Q: What surface does this antibody Fv cover on its target, a DUF1540 domain-containing protein from Lachnospiraceae?

The target sequence is: MTALDCNVSTCGFNDERCCCRSEIDVKGTKADHTDDTCCGSFKKESSEFQNSTRTPNTNLSVGCEAVNCAFNDGNKCSADHIDIAGSSANDAGQTICSSFTCK

The starting Fv is: VH: EVQLVESGGGLVQPGRSLTLSCGASGFTFSLHYMHWVRQAPGKGLEWVSGIAPNGLPMGYADSVKGRFIISRDNAKNSLYLHMRSLTAEDTALYYCAKGPPVGASSGYTFEYWGQGTLVTVSS VL: QSVLTQPPSVSAAPGQKVAISCSGSTSNIGRSYVSWYQQFPGTAPKLLLYDNNKRASGIPDRFSGSKSGTSATLGITGLQTGDEAVYFCSTQDRKLNAALFGGGTKLTVL

A model of the two together, with the target as the first chain:
Amino acid sequence: MTALDCNVSTCGFNDERCCCRSEIDVKGTKADHTDDTCCGSFKKESSEFQNSTRTPNTNLSVGCEAVNCAFNDGNKCSADHIDIAGSSANDAGQTICSSFTCK
Amino acid sequence: EVQLVESGGGLVQPGRSLTLSCGASGFTFSLHYMHWVRQAPGKGLEWVSGIAPNGLPMGYADSVKGRFIISRDNAKNSLYLHMRSLTAEDTALYYCAKGPPVGASSGYTFEYWGQGTLVTVSS
Amino acid sequence: QSVLTQPPSVSAAPGQKVAISCSGSTSNIGRSYVSWYQQFPGTAPKLLLYDNNKRASGIPDRFSGSKSGTSATLGITGLQTGDEAVYFCSTQDRKLNAALFGGGTKLTVL
């Protein structure tokens, strides 16, 4: 389990910088920099979120396809804490894992 | 040994600008969150701003939003605070603080502090 | 804007113990780690505790921390005259997107 801070307020799973998902996946198989990563689990806020239970989590499971990240251990994040950024994101590609550290 | 050396403080008139610098050594600067925290004479601590290793600002205190800009130069192991439109309420000792390395803890821990540089805003 | 609430002062005799409280809300202490700082007059603050209850390097085990709900506590046992200082709590506020400090608690050992 990894602690998460997410500033992507446009994501339907975001609640006061917590994520309402129990797990997320970080994309960026060929990433060399934070800008080459993204939260693949991003979903833009919409009306369909109005009818679901949303429990914000401070900790969750983080899958990671960014194999060049120092915290990537078998496609899972081994960091104790990560930050997801992209406060104005309209799609997943406009988000980043700010904690990405190249090997 | 970790060292943080602030500079650039001084006496300035209201409405003027000032840039503070912090030179860092003794750790891998490019992997750490960095912060500015200030303390008005005889008062408590106020977080001003912080910056992630990748140069993305974490945020600003409401009292300085729109006037202050935090930045870093990882090649020079240097942290900066660019202050515009200074007022008397900005008078304080400004500390450079080292945060944790990325991935280890919340970025809002102030692991090591410099001795501060004094900014006095007075007419 | 918002501050964490600490008592302005506490006192106790050498050898006694004290607890310093820090009260916040769900958006800060309730969802974020707490750290504690010691400041002697004329010096920079020094990290005592981080991640609610972990001691910084070189901090003796008579300093301890805990967190419950939206409140945190710094405990100091075996008080020494050298512990006389101001103590600050700090945490991230996720709603304000900022770090907050408490107002500080002046510890007097007498």

A: The heavy chain covers a loop and strand running through D80, H81 and D83, along with nearby S99. The light chain covers L4 and D5 on a strand, and the loop residues E16, R17, C18 and T58. Target residues have no prefix, while binder residues carry H: or L: and are numbered sequentially along each chain. All structures and binding effects here are computed rather than measured, and may be mistaken.

Q: Do H:L31M and H:A52L undermine what the starting design already does well?

A: No, they are predicted to build on it. Neither original residue has a steady contact. Now H:M31 in CDR-H1 rests against T101, and H:L52 in CDR-H2 against D83. H:Y33 also packs against D83, to which it already hydrogen bonds. Flexible methionine and the larger leucine plausibly fill spare room, though their contributions can't be separated. Both stay in the template, the best design so far, on which each new design is made.

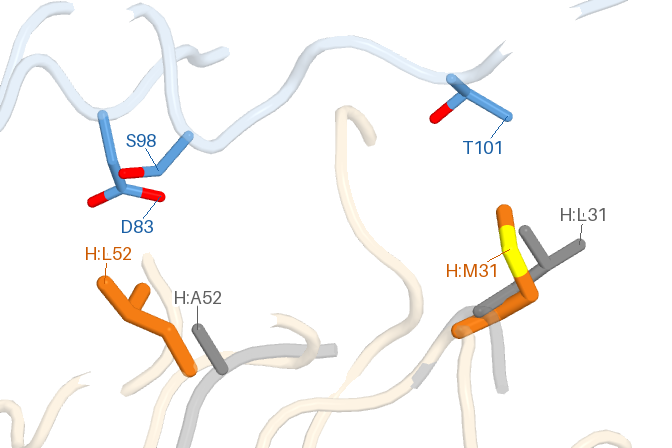
H:A52L and H:L31M are shown with D83, S98 and T101, with old side chains gray, new ones orange and target residues blue. These views use one predicted model apiece and draw its polar contacts as dashes; the text counts only contacts that most of the models share.

Q: How would H:G103F with L:Q92L change the interaction?

A: It would be expected to weaken it greatly. In the template, H:G103 in CDR-H3 hydrogen bonds backbone to backbone with D80 and H81, and L:Q92 in CDR-L3 hydrogen bonds to D5. The design can't be placed reliably on the target, so any cause is inferred: a ring may crowd the backbone pairing, and leucine's side chain can't hydrogen bond.

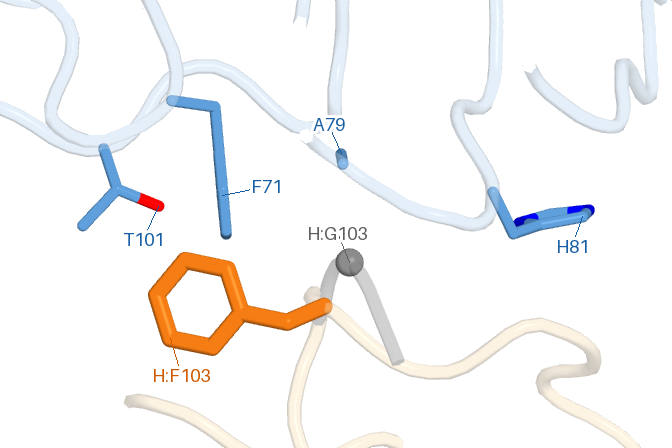
H:G103F is laid onto the template's pose beside F71, A79, H81 and T101.

Q: Is the design with H:V102I and L:R94A an improvement over the template?

A: No, it's a large predicted step backward. H:V102 in CDR-H3 normally sits against S99, while L:R94 in CDR-L3 hydrogen bonds to the backbone of L4 and R17 and lies against E16 and C18. No dependable arrangement emerges after the change. Losing arginine's reach and hydrogen bond donors seems the likelier cause, but isoleucine's extra bulk may also matter.

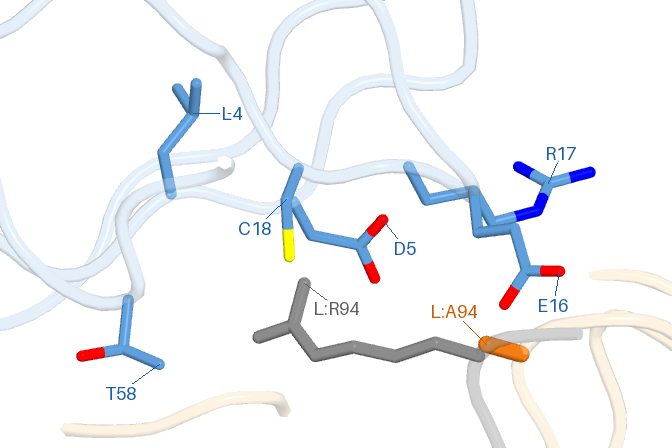
L:R94A is shown with L4, D5, E16, R17, C18 and T58.

Q: Does H:G103S alone undermine the template?

A: Yes, severely, according to the prediction. Even this small side chain leaves the complex uncertain, with no assurance that the backbone bonds to D80 and H81 survive. Glycine probably allows a close approach, or a backbone shape, that serine can't match.

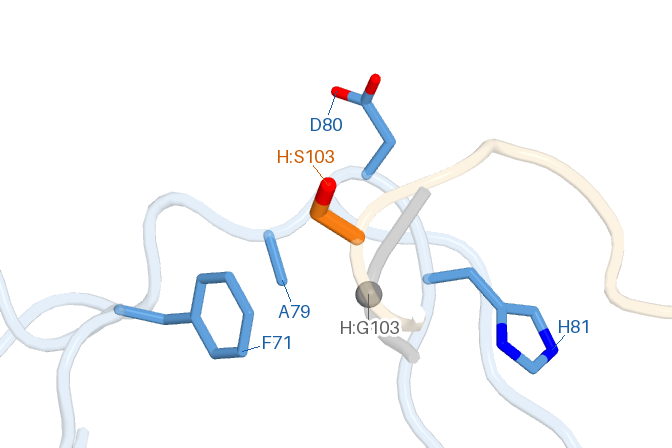
H:G103S is shown with F71, A79, D80 and H81.

Q: What would H:M31T and L:K95N do to the interaction?

A: They would weaken it, as modelled. H:T31 loses methionine's contact with T101. In CDR-L3, L:K95 lies against E16, whereas L:N95 only grazes it. Both replacements are shorter, and asparagine also gives up a positive charge beside an acidic residue, so either could explain the loss.

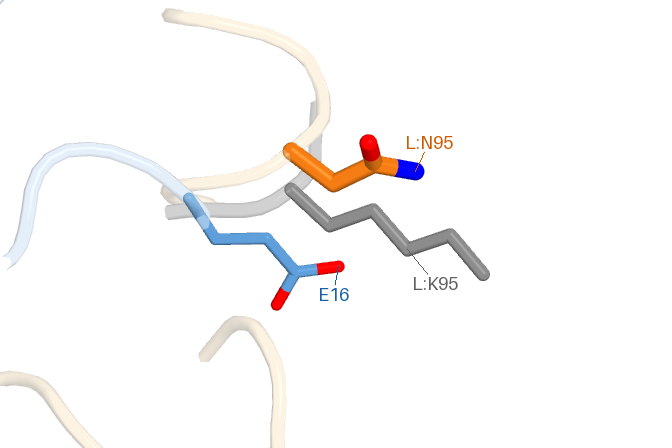
L:K95N is shown beside E16.

Q: Do H:G103L and L:R31Y improve on the template?

A: No, predicted binding falls sharply, and the Fv's position becomes unclear. Leucine replaces the glycine that pairs with D80 and H81. Tyrosine removes the charge of L:R31 in CDR-L1, which forms a salt bridge with E16 and leans on T58. Since serine at H:103 is so damaging alone, this says little about the tyrosine.

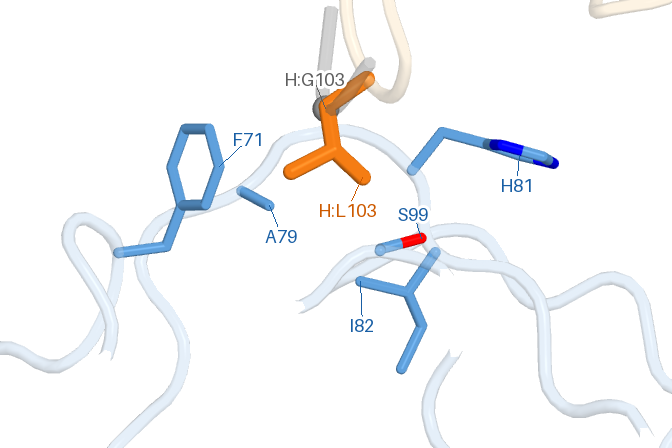
H:G103L is shown with F71, A79, H81, I82 and S99.

Q: Does H:G103D compromise what the template does well?

A: Yes, it is computed to be far worse, with no trustworthy structure to inspect. Aspartate adds bulk at the backbone pairing and a negative charge near D80. Neutral serine also fares badly, so the loss of glycine is the simpler explanation.

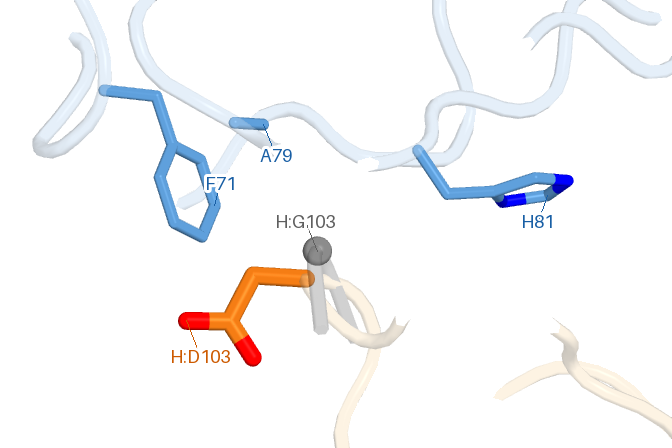
H:G103D is laid onto the template's pose beside F71, A79 and H81.

Q: How would H:L52Y and L:R94L affect binding?

A: They would weaken it greatly in the prediction, which settles on no convincing complex. Tyrosine may be too large for leucine's place against D83. At L:94, leucine offers a packing surface but can't reproduce arginine's hydrogen bonds to the L4 and R17 backbone. Either mutation could be responsible.

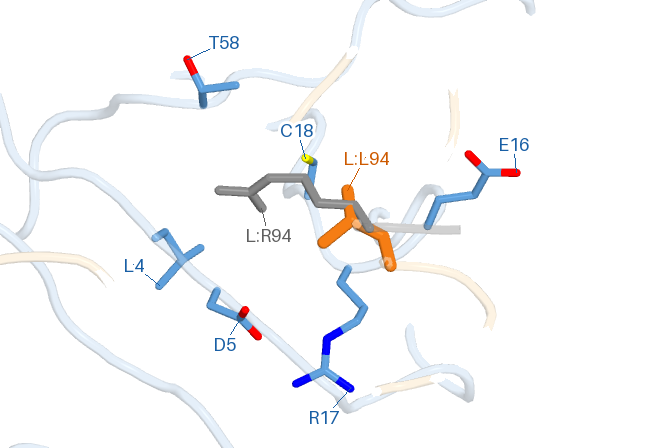
L:R94L is shown with L4, D5, E16, R17, C18 and T58.

Q: Is L:K95R an improvement?

A: No, it's predicted to be on par. Arginine lies against E16 just as lysine does, suggesting that either long, positive side chain suits this acidic spot. The template keeps lysine.

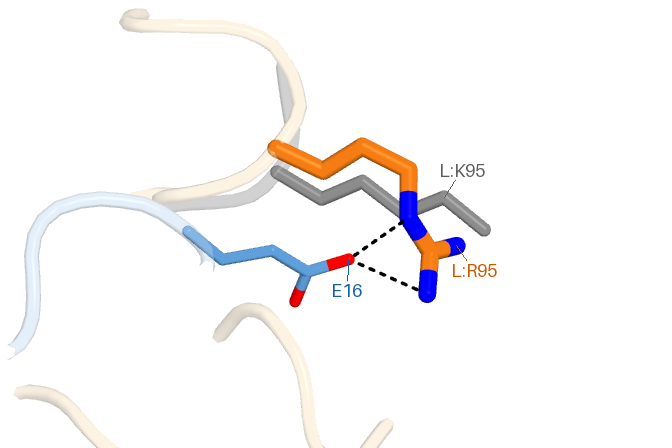
L:K95R is shown beside E16.

Q: Do L:R31K and L:K95T undermine the template?

A: Yes, the expected loss is large. L:K31 keeps the salt bridge with E16 but loses the contact with T58, and L:T95 trades packing against E16 for a hydrogen bond. The unchanged L:R94 also loses its bond to the L4 backbone. The longer side chains may supply packing that holds this whole patch in place, which polar contacts with E16 don't appear to replace.

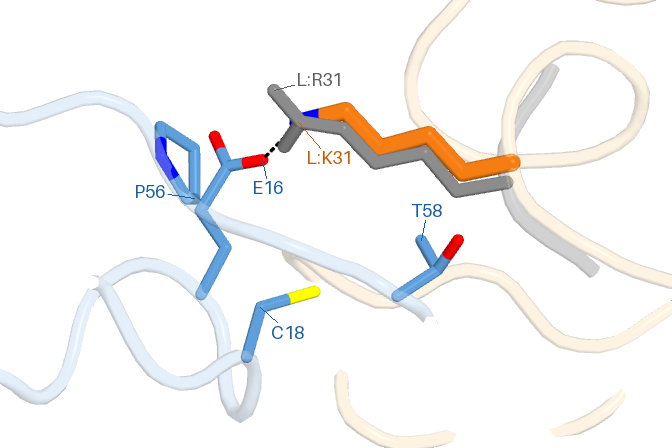
L:R31K is shown with E16, C18, P56 and T58.

Q: How would H:L52F with L:A56P change the interaction?

A: It would be expected to weaken it greatly. Phenylalanine still meets D83 as leucine does, and L:56 in CDR-L2 has no steady target contact before or after, so the contacts don't explain the drop. An awkward fit of the ring or a backbone change from proline is possible.

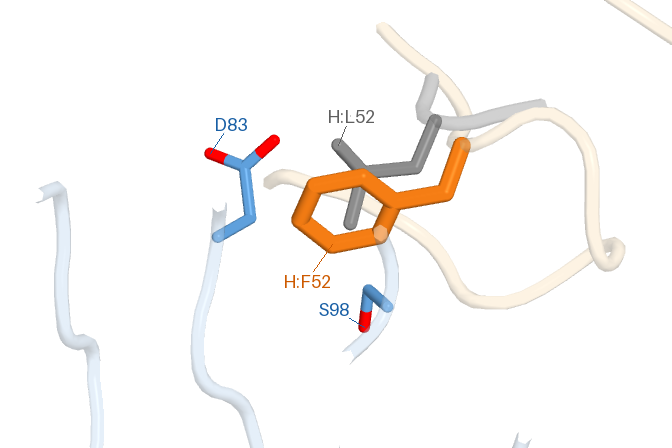
H:L52F is shown with D83 and S98.

Q: Is the design with H:Y33Q and H:L52N better than the template?

A: No, it's a long step backward in predicted binding, and its placement is unreliable. H:Y33 in CDR-H1 and H:L52 both press against D83, with the tyrosine also hydrogen bonding to it. Amides can donate hydrogen bonds to aspartate, but these probably lack the shape and packing surface of the pair they replace.

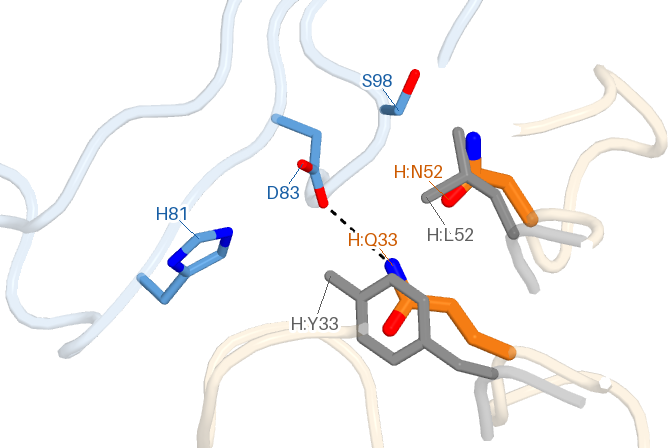
H:Y33Q and H:L52N are shown with H81, D83 and S98.

Q: Do H:N54S and H:Y108G undercut the template?

A: Yes, modelled binding is weaker. H:N54 in CDR-H2 brushes T34, I96 and S98, while serine brushes only S98. Glycine removes the faint contact that H:Y108 in CDR-H3 makes with D5. L:Q92 also loses its hydrogen bond to D5, although L:R94 gains a salt bridge there. The tyrosine may help organize its neighbors, but the smaller serine could contribute to the loss too.

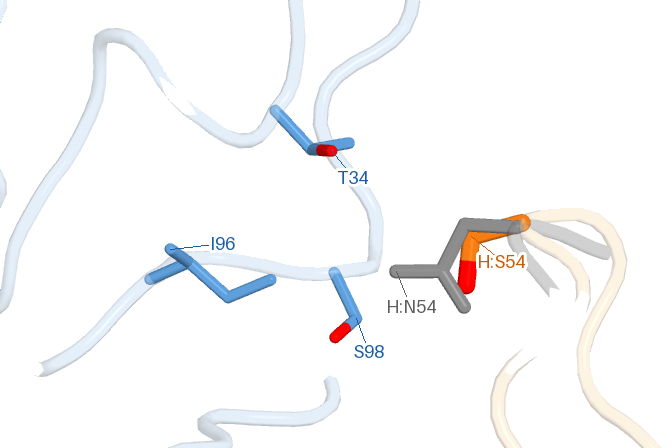
H:N54S is shown with T34, I96 and S98.

Q: How would H:N54I alone change the interaction?

A: It would strengthen it, by this prediction. Asparagine's glancing contacts give way to steady packing against S98. A branched, nonpolar side chain probably fills this space better than an amide with no hydrogen bond to the target. H:I54 joins H:M31 and H:L52 in the template.

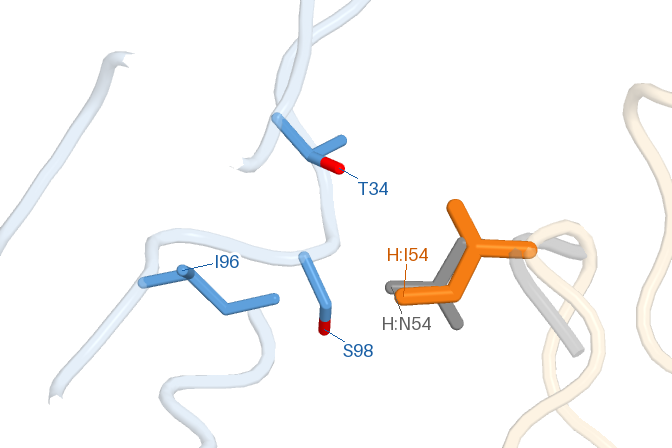
H:N54I is shown with T34, I96 and S98.

Q: Is H:P57Q an improvement over that template?

A: No, the two are computed to be about level. Neither proline nor glutamine at this CDR-H2 position makes a lasting contact with the target, which fits the unchanged outcome. Proline stays.

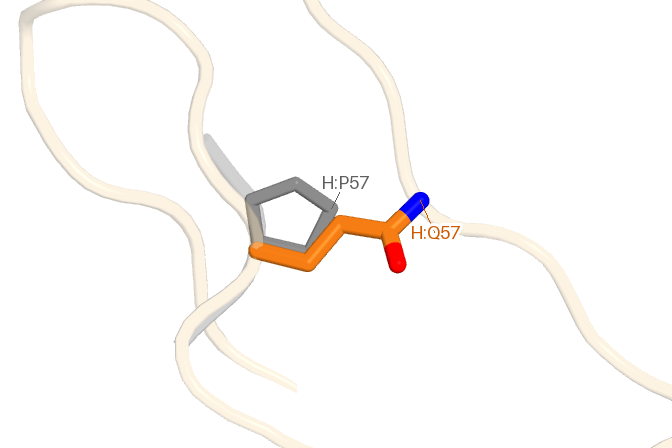
H:P57Q is shown with no target residue close enough to draw.

Q: Do H:A104R and H:G107T undermine what the template does well?

A: No, they are predicted to build on it, and both are kept. In CDR-H3, H:T107 rests against H81, which glycine only skims. H:R104 lightly touches D80, as alanine does, and now H81 as well. Its charge may suit D80, but no salt bridge appears. Meanwhile, L:R94 gains a salt bridge with D5 and loses its bond to the R17 backbone. Threonine's packing is a plausible source of the gain, though neither mutation is seen alone.

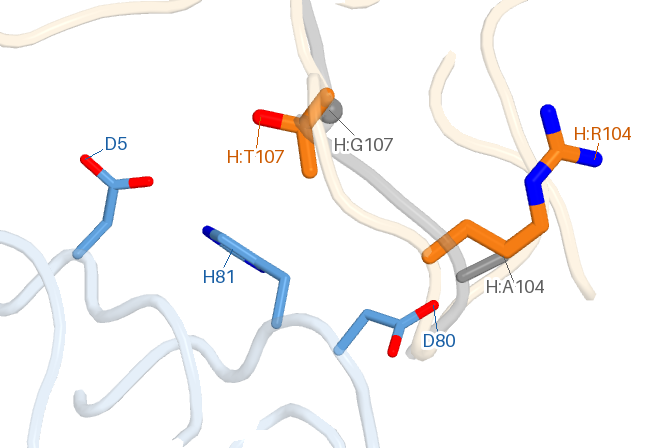
H:G107T and H:A104R are shown with D5, D80 and H81.

Q: Which design is best overall?

A: The one carrying H:L31M, H:A52L, H:N54I, H:A104R and H:G107T. It is predicted to bind far better than the start, and its interface is modelled with confidence.

Its sequence is: VH: EVQLVESGGGLVQPGRSLTLSCGASGFTFSMHYMHWVRQAPGKGLEWVSGILPIGLPMGYADSVKGRFIISRDNAKNSLYLHMRSLTAEDTALYYCAKGPPVGRSSTYTFEYWGQGTLVTVSS VL: QSVLTQPPSVSAAPGQKVAISCSGSTSNIGRSYVSWYQQFPGTAPKLLLYDNNKRASGIPDRFSGSKSGTSATLGITGLQTGDEAVYFCSTQDRKLNAALFGGGTKLTVL

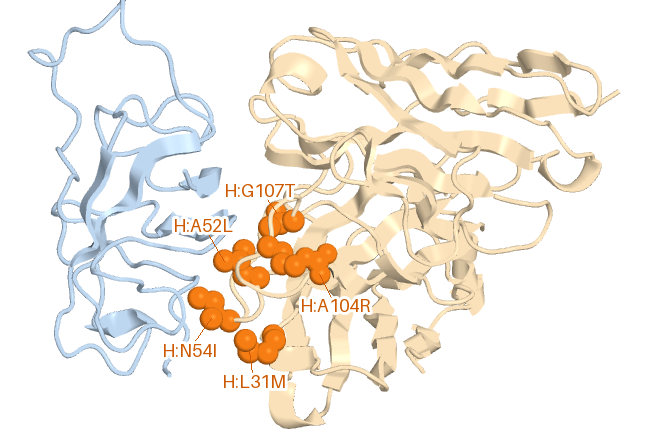
The whole final complex has the target in pale blue and the binder in pale orange, with side chains that differ from the start as orange spheres.

Q: What does this target want from a binder?

A: The predictions favor glycine at H:103 for backbone pairing with D80 and H81, surrounded by close packing: H:Y33 and H:L52 on D83, H:I54 on S98, H:V102 on S99 and H:T107 on H81. Tyrosine adds a hydrogen bond to D83, and medium-sized aliphatic side chains appear to suit H:52 and H:54. The case for H:M31 and H:R104 is less certain, since each arrives with another mutation and neither is a main contact in the final complex.

On the light chain, they favor long, positive side chains around D5 and E16: arginine at L:31 and L:94, and lysine or arginine at L:95. The amides of L:Q92 and L:N97 supply hydrogen bonds to D5 and R17, respectively, though L:N97 is never varied.

The clearest thing to avoid is a side chain at H:103. Aromatic rings at H:52, amides in place of H:Y33 and H:L52, and shorter replacements for the light chain's basic residues also look unfavorable, although that evidence comes only from paired mutations.